Interviewer: The target is a bacterial polymer-forming cytoskeletal protein, and the binder is a nanobody whose residues are counted straight along its chain.
Target sequence: MWGNKKKVSKSINSLIGHETKIIGDMDFSGGLLVDGKIIGNVTANDDETAMITINEHGYIQGEIQIPNVIINGTVEGSIYTNNHIELAKNARIHGNVYYNIIEMANGAEVNGKLVHVTENDVPESLDSTVMPACLENPDKDPEN
Starting nanobody sequence: EVQLVESGGGLVQAGGSLRLSCVASGIKRLSYPMAWYRQPPGNERDWVATIIFSVTEYADSVKGRFTVSRDNAKNTLYLQMNSLEPEDTATYYCWDHMRDIWGQGTLVTVSS

The two are predicted to dock like this:
């Protein structure tokens, strides 16, 4: 659980329930749980620890800019995260995913590109060549 | 309030260079996707360039001549314009589509 700079909101501060449809852009802080529909962009501009969780019935049509993302529902649009994204088994994404750290469960679907980025915004064409995991996995991890 | 302010426009001869700046205020950081657009006199706004984290894309008409970049510590987006042509004459705008805000624009005039 402790990795570098992994401060992530653990509490749920906002809830979009199953019967709720929001039309318009949203900006939030803390934890947002989405089990309804949002038609608009979703951001957490003032909270670098923010997290969105999109449940199985959750649906967002728009662009998402949030540092920590868990998806088990549907997103039609692109996702921009500078920290962590988890795609659970029911995740259905139609758009590109820009990520730093990604976890992807069996069954998750992305109809678009998965693009690795870093916080330094250094242009790197290595992302497409790094996907072959069989070559090097030098250090990810702790025994380093 | 959140504002985007462009600067660096002016009159330049064909073949010359200019660097435009877009400074964001009222926010902690630029959105990850940022873009430049331009509006030639009497025409619609045209897309010029987009930067998303480390990934850049350009309109065909400026590829190889223009470079978009950003300095997150200064909340500033840049557009380096080289080998300018009279057809590059336009008001240049930066756009933050995540917040849906535009700057007021900076005029670039390229004379022959």
């Amino acid at each position: 659980m402790w990795g570098n700079k992994k401060k992530v909101s653990k509490s749920i501060n906002s809830l979009i329930g199953h019967e709720t449809k929001i039309i318009g852009d949203m900006d939030f802080s803390g934890g947002l749980l989405v089990d309804g529909k949002i038609i608009g962009n979703v951001t957490a501009n003032d909270d670098e620890t923010a997290m969105i969780t999109i449940n199985e019935h959750g649906y967002i049509q728009g662009e998402i800019q949030i540092p920590n993302v868990i998806i088990n529902g549907t997103v039609e649009g692109s996702i921009y995260t500078n920290n962590h994204i988890e795609l659970a088994k029911n995740a259905r994404i139609h758009g590109n995913v820009y990520y730093n750290i990604i976890e992807m469960a069996n069954g998750a679907e992305v109809n678009g590109k998965l693009v690795h980025v870093t916080e330094n915004d250094v242009p790197e064409s290595l992302d497409s060549t790094v996907m072959p995991a069989c070559l090097e996995n030098p250090d990810k991890d702790p025994e380093n | 309030e959140v504002q985007l302010v462009e600067s660096g426009g002016g009159l330049v001869q064909a073949g010359g260079s200019l660097r435009l700046s877009c400074v964001a205020s009222g926010i902690k950081r630029l959105s990850y996707p940022m873009a430049w657009y331009r509006q030639p006199p009497g025409n619609e706004r045209d897309w010029v360039a987009t930067i998303i984290f480390s990934v850049t894309e350009y309109a065909d008409s400026v590829k190889g001549r223009f470079t978009v970049s950003r300095d997150n510590a200064k909340n500033t987006l840049y557009l380096q314009m080289n080998s300018l042509e009279p057809e590059d004459t336009a008001t240049y705008y930066c756009w933050d589509h995540m917040r849906d805000i535009w700057g007021q624009g900076t005029l670039v005039t390229v004379s022959s």
Every structure and every effect on binding discussed here is computed from models, and none has yet been tested in the laboratory. The first round is p.Arg29Tyr + p.Tyr32Trp + p.Ser54Pro. What do the old residues do?

Designer: Binder Tyr32 lies against target Gln65, Tyr80 and Asn82, with a backbone hydrogen bond to Gln65 and a side-chain one to Asn82. Ser54 only grazes the target near Val117, and Arg29 has no lasting contact. The triple change is predicted to be very harmful, so the starting design remains the working design. The model finds no reliable placement for the variant. Proline's rigidity at 54 may contribute, but the three changes can't be separated.

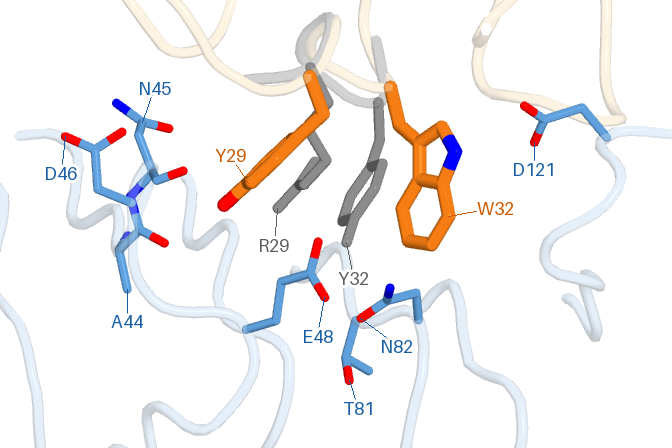
p.Arg29Tyr and p.Tyr32Trp near target residues Asn45, Asp46, Thr81 and Asn82, with the old side chains in gray, the new ones in orange and the target's residues in blue. These views use one predicted model apiece and draw its polar contacts as dashes; only those that persist from model to model count as bonds in the text.

Interviewer: Next is p.Val55Tyr, alone, in the second binding loop.

Designer: Val55 makes only slight contact with target Val115. With tyrosine there, the modelled interaction gets stronger, and the change is carried forward. Tyr55 rests against Tyr98 and Val115. The nanobody also shifts, and its Glu57 forms a salt bridge with target Lys113. A likely reason is size: the broad aromatic ring covers surface that valine is too small to reach.

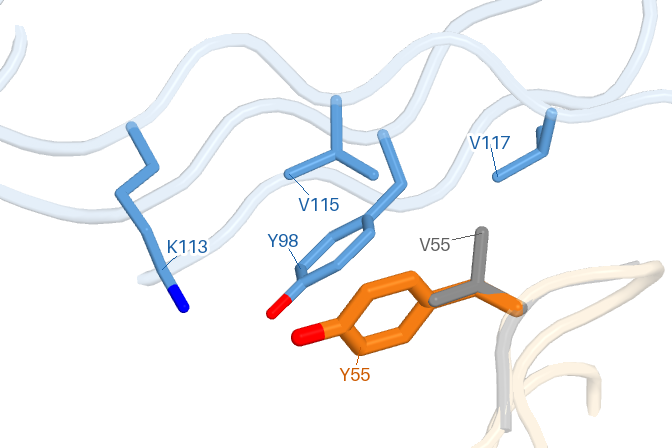
p.Val55Tyr beside target residues Tyr98, Lys113, Val115 and Val117.

Interviewer: Then p.Lys28Leu + p.Tyr32Asp + p.Ile52Leu.

Designer: Lys28 sits by target Asp46, a pairing of opposite charges. Tyr32 covers Gln65 and Tyr80, and Ile52 lies against Tyr80 and Tyr98. By the model, the variant is far less likely to bind, so all three changes are dropped. No dependable pose emerges. Losing a positive charge near Asp46 and an aromatic ring near Tyr80 could both hurt, though the round doesn't show which matters more.

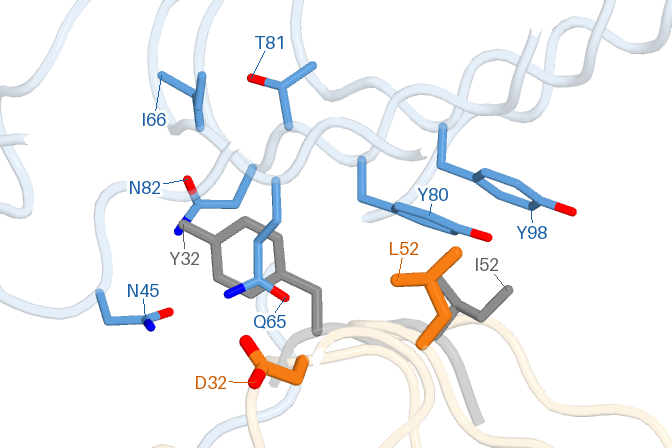
p.Tyr32Asp and p.Ile52Leu near target residues Gln65, Tyr80, Asn82 and Tyr98.

Interviewer: The following round is p.His97Asn, in the third loop.

Designer: His97 has only light contact with target Glu63 and Tyr80. Predicted affinity falls with asparagine, and the working design keeps its histidine. Asn97 has no stable contact with the target. Its shorter side chain probably leaves that spot less well filled.

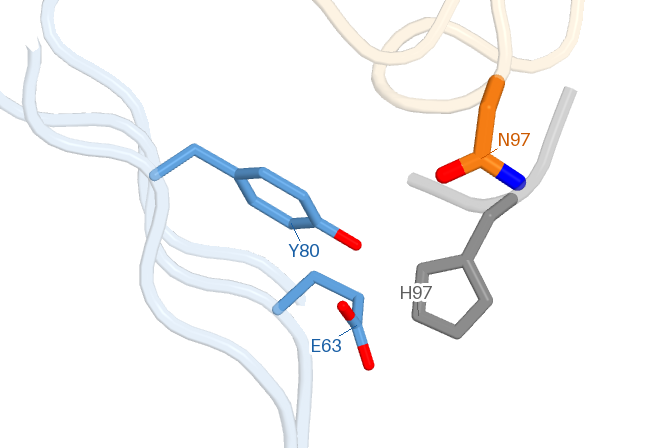
p.His97Asn beside target residues Glu63 and Tyr80.

Interviewer: Now p.Ser31Thr + p.Tyr32His + p.Phe53Val.

Designer: Ser31 brushes Gln65. Tyr32 spans Gln65 and Tyr80, while Phe53 lies across Thr81, Asn82 and Val117. Together the changes are predicted to be strongly harmful, and none is kept. The binder moves: His32 keeps Gln65 but loses Tyr80 and the backbone hydrogen bond, Val53 slides toward Thr118 and Glu119, and Thr31 meets Glu119. Two smaller side chains in place of large aromatic ones probably cover less of the target, but the blame can't be divided.

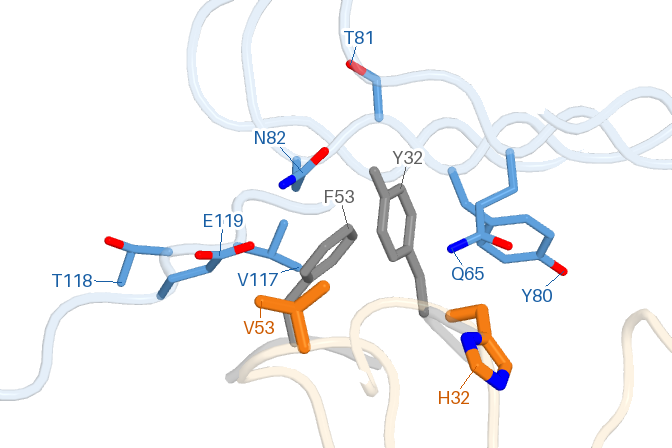
p.Tyr32His and p.Phe53Val near target residues Gln65, Tyr80, Asn82, Val117 and Glu119.

Interviewer: What about p.Ser54Ala + p.Tyr55Lys + p.Met98Asn?

Designer: In the working design, the Ser54 side chain hydrogen-bonds to Thr118, including its backbone. Tyr55 covers Tyr98 and Val115, and Met98 reaches Asn41, Thr43, Glu63, Gln65 and Tyr80. The modelled interaction becomes much weaker, so the working design is unchanged. The variant has no well-defined pose. Alanine can't make serine's side-chain hydrogen bonds, and this may be part of the loss, alongside two other altered contacts.

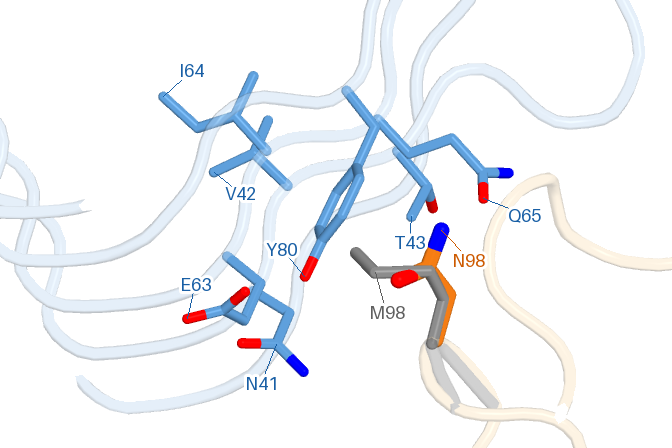
p.Met98Asn near target residues Asn41, Thr43, Glu63, Gln65 and Tyr80.

Interviewer: And p.Pro33Tyr by itself?

Designer: Pro33 is a compact residue resting against target Tyr80. Tyrosine makes the design far less likely to bind, by the model, and proline stays. The prediction no longer gives a trustworthy arrangement at the interface. Since this is the only change, bulk is a reasonable suspect: the larger side chain may not fit so close to Tyr80.

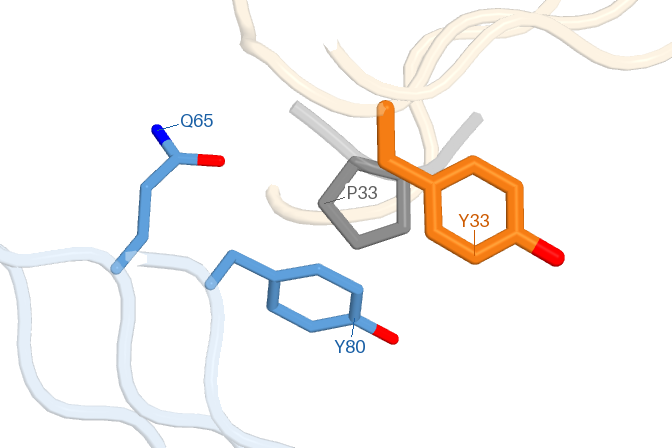
p.Pro33Tyr beside target residues Gln65 and Tyr80.

Interviewer: The next round is p.Arg29Ser + p.Tyr32Trp + p.His97Arg.

Designer: Arg29 now has a salt bridge with target Glu48 and a side-chain hydrogen bond to the backbone of Asn45. Tyr32 covers Gln65 and Tyr80, and His97 lightly meets Glu63 and Tyr80. The combination is predicted to be helpful, and all three changes enter the working design. Ser29 gives up its contacts, as do Glu57 and Asn72. Meanwhile Trp32 spreads over Gln65, Ile66, Pro67, Tyr80, Thr81 and Asn82, and Arg97 hydrogen-bonds to Tyr80. The broader aromatic surface at 32 may outweigh the lost polar contacts, but no single change earns the credit.

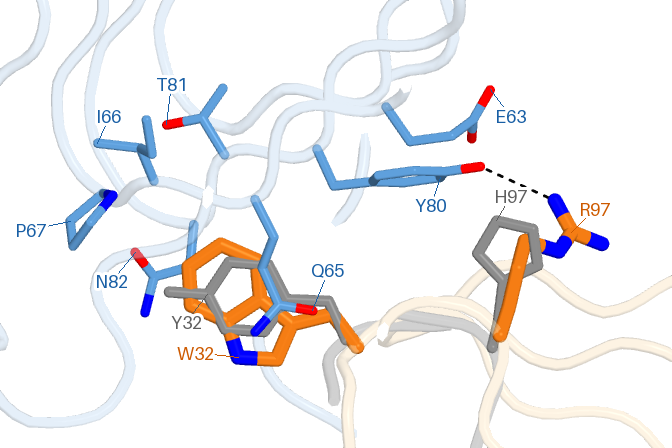
p.Tyr32Trp and p.His97Arg near target residues Glu63, Gln65, Ile66, Tyr80 and Asn82.

Interviewer: From there, p.Pro33Leu + p.Phe53Gly + p.Arg97Lys.

Designer: Pro33 touches Tyr80, Phe53 lies over Thr81, Asn82, Val117 and Glu119, and Arg97 holds its hydrogen bond to Tyr80. Predicted affinity drops sharply, and the three changes are set aside. Lys97 forms a salt bridge with Glu63 and Leu33 gains Gln65, but Gly53 has only a faint contact with Thr118. Trp32 also loses Gln65 and Ile66. Glycine has no side chain to cover the surface phenylalanine occupied, a plausible part of the loss.

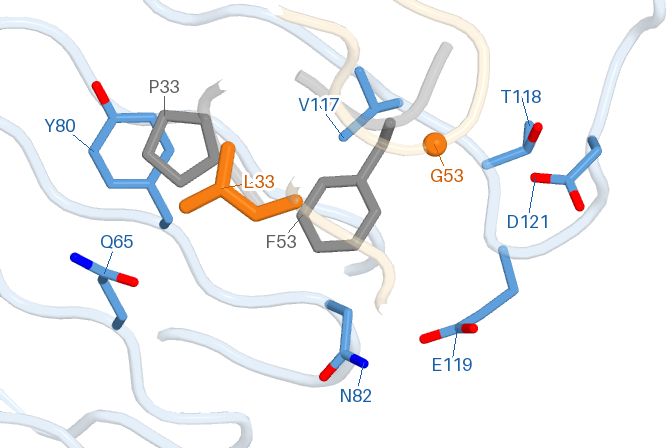
p.Pro33Leu and p.Phe53Gly near target residues Gln65, Tyr80, Asn82, Val117 and Thr118.

Interviewer: Then p.Arg99Tyr, a single change in the third loop.

Designer: Arg99 is at the edge of the interface, just reaching target Asn45. Tyrosine is predicted to be harmful, so arginine remains. Tyr99 grazes Thr43 instead, the pose shifts, and neighbouring Met98 loses Asn41. These small differences don't fully explain the result, though the lost positive charge may matter.

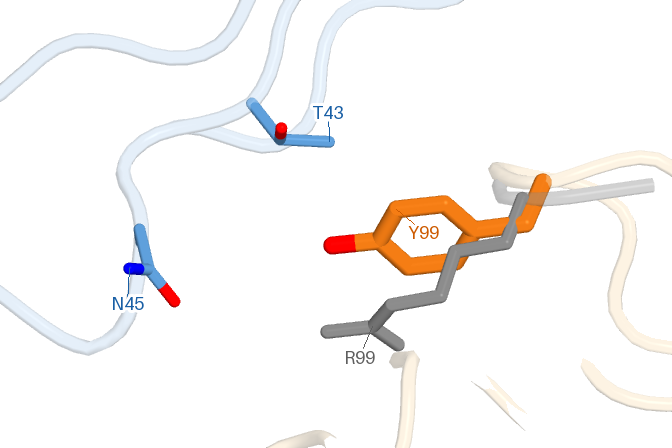
p.Arg99Tyr beside target residues Thr43 and Asn45.

Interviewer: Now p.Ile52Arg + p.Phe53Glu + p.Arg99Asn.

Designer: Ile52 lies against Tyr80 and Tyr98, Phe53 covers Thr81, Asn82, Val117 and Glu119, and Arg99 skims Asn45. The model expects much weaker binding, and the working design doesn't change. It can't place this variant convincingly. Charged side chains probably suit the greasy contacts at 52 and 53 poorly, and Glu53 would also sit near the target's own negative Glu119.

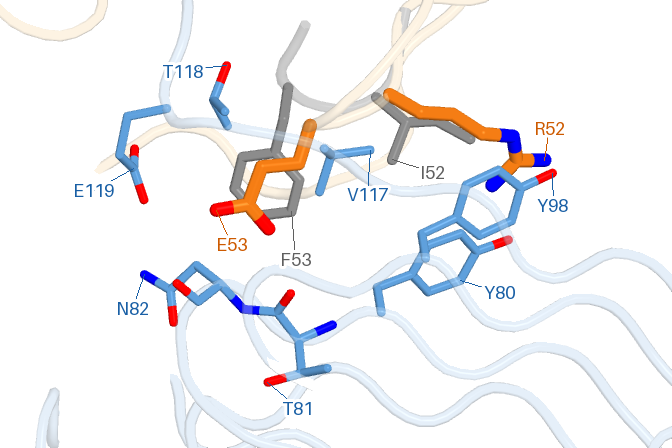
p.Ile52Arg and p.Phe53Glu near target residues Tyr80, Asn82, Tyr98, Val117 and Glu119.

Interviewer: How about p.Leu30Met?

Designer: Leu30 has no lasting contact with the target. The change makes binding less likely, by the model, and leucine is retained. Met30 doesn't touch the target either. Elsewhere, Phe53 loses Glu119 while Asn72 gains contact with Asp121. Those contacts don't account for the drop.

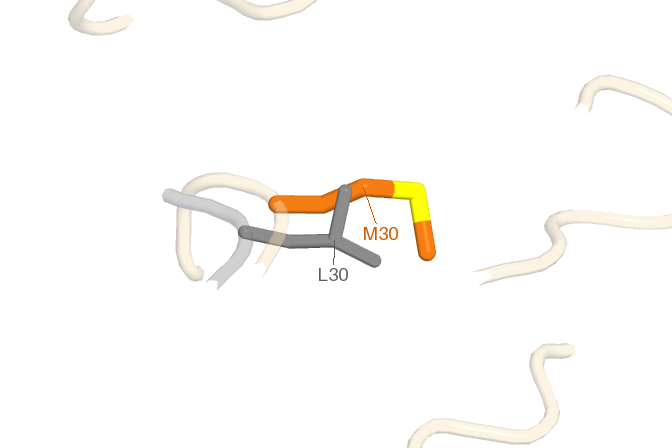
p.Leu30Met in the first binding loop, with no target residue close enough to be drawn.

Interviewer: And p.Ser31Arg, next to Trp32?

Designer: Ser31 is small and only lightly meets target Gln65. Arginine is predicted to be very harmful, and serine stays. Arg31 reaches Glu48, a sensible charge match, yet the binder shifts and Trp32 loses its backbone hydrogen bond to Gln65 and its contacts with Ile66 and Pro67. The long side chain probably needs room that is available only by disturbing its neighbour.

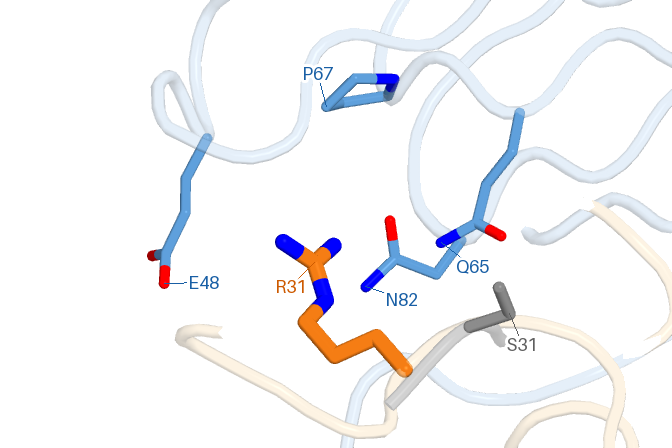
p.Ser31Arg near target residues Glu48, Gln65, Pro67 and Asn82.

Interviewer: The next round is p.Trp32Tyr + p.Pro33Val + p.Phe53Leu.

Designer: Trp32 spans Gln65 through Asn82, Pro33 rests on Tyr80, and Phe53 covers Thr81, Asn82, Val117 and Glu119. Predicted affinity rises, and all three changes join the working design. Tyr32 keeps most of tryptophan's contacts, loses Pro67 and adds a side-chain hydrogen bond to Asn82. Val33 adds a backbone hydrogen bond to Gln65, and Leu53 still meets Asn82 and Val117. Tyrosine's hydroxyl, which lets it be both greasy and polar, may help, but the gain belongs to the trio.

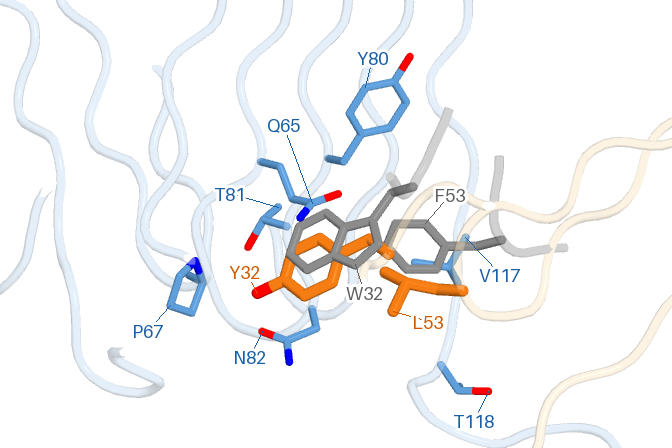
p.Trp32Tyr and p.Phe53Leu near target residues Gln65, Tyr80, Asn82, Val117 and Thr118.

Interviewer: Then p.Ser31Ala + p.Tyr32Leu + p.Ile52Glu.

Designer: Ser31 just touches Gln65, Tyr32 has the broad contacts and hydrogen bonds just described, and Ile52 lies against Tyr80 and Tyr98. The combination is predicted to be severely harmful, and nothing is carried forward. The modelled pose is too uncertain to read new contacts from. Leucine lacks tyrosine's ring and hydroxyl, and glutamate puts a charge where a greasy side chain sat, so either could contribute.

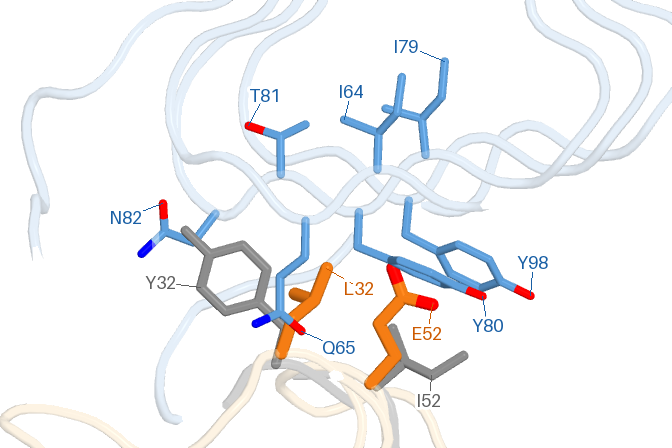
p.Tyr32Leu and p.Ile52Glu near target residues Gln65, Tyr80, Asn82 and Tyr98.

Interviewer: And p.Val33Ile + p.Ser54Gln + p.Arg99Lys?

Designer: Val33 has its backbone hydrogen bond to Gln65 and rests on Tyr80. Ser54 bonds to the backbone of Thr118 through both its own backbone and its side chain, and Arg99 lies against Asn45. The modelled interaction weakens greatly, so the working design stands. Ile33 keeps Tyr80 but not the hydrogen bond, Gln54 bonds to the backbone of Asn120 instead, and Lys99 barely reaches Asn45. The longer side chain at 54 may upset the close fit at Thr118, though three changes are mixed here.

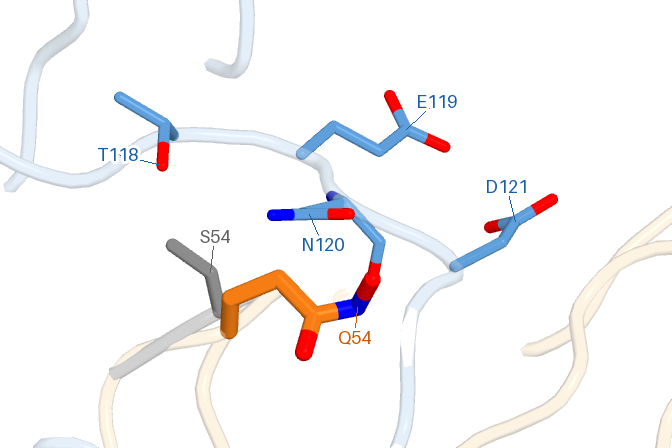
p.Ser54Gln near target residues Thr118, Glu119, Asn120 and Asp121.

Interviewer: Which design is the best overall?

Designer: It is the working design from the p.Trp32Tyr + p.Pro33Val + p.Phe53Leu round, predicted to be a much stronger binder than the start. It also carries Ser29, Tyr55 and Arg97, while position 32 is back to its original tyrosine.
Final nanobody sequence: EVQLVESGGGLVQAGGSLRLSCVASGIKSLSYVMAWYRQPPGNERDWVATIILSYTEYADSVKGRFTVSRDNAKNTLYLQMNSLEPEDTATYYCWDRMRDIWGQGTLVTVSS

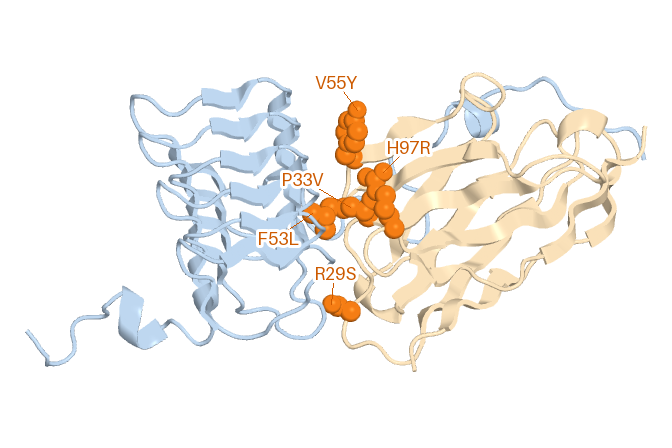
The whole final complex, with the target in pale blue, the binder in pale orange and the side chains that differ from the start as orange spheres.

Interviewer: What does this target want from a binder?

Designer: The predictions favor a greasy, partly aromatic centre with polar contacts around it. At 32, a large aromatic side chain facing Gln65, Tyr80 and Asn82 looks best. Tyrosine and tryptophan both appear in improved designs, while aspartate, histidine and leucine appear only in failed combinations.

At 33, stay compact: proline and valine are tolerated against Tyr80, and tyrosine alone is very harmful. Keep isoleucine at 52, facing Tyr80 and Tyr98. At 53, phenylalanine or leucine can cover Asn82 and Val117, whereas valine, glycine and glutamate come only with losses. Tyrosine at 55 has the clearest support, because it helps alone by covering Tyr98 and Val115.

Keep serine at 54 for its hydrogen bonds to Thr118, and methionine at 98 for its wide reach, though both lessons come from mixed rounds. Arginine suits 97, where the final model pairs it with Glu63 and Tyr80. Lysine also reaches Glu63, but in a combination that fails. Arginine at 99 is worth keeping, as is lysine at 28 near Asp46, the latter on thinner evidence.

Avoid a bulky arginine at 31, and don't assume that a residue without target contacts is free to change: Leu30 has none, yet methionine there is predicted to be harmful.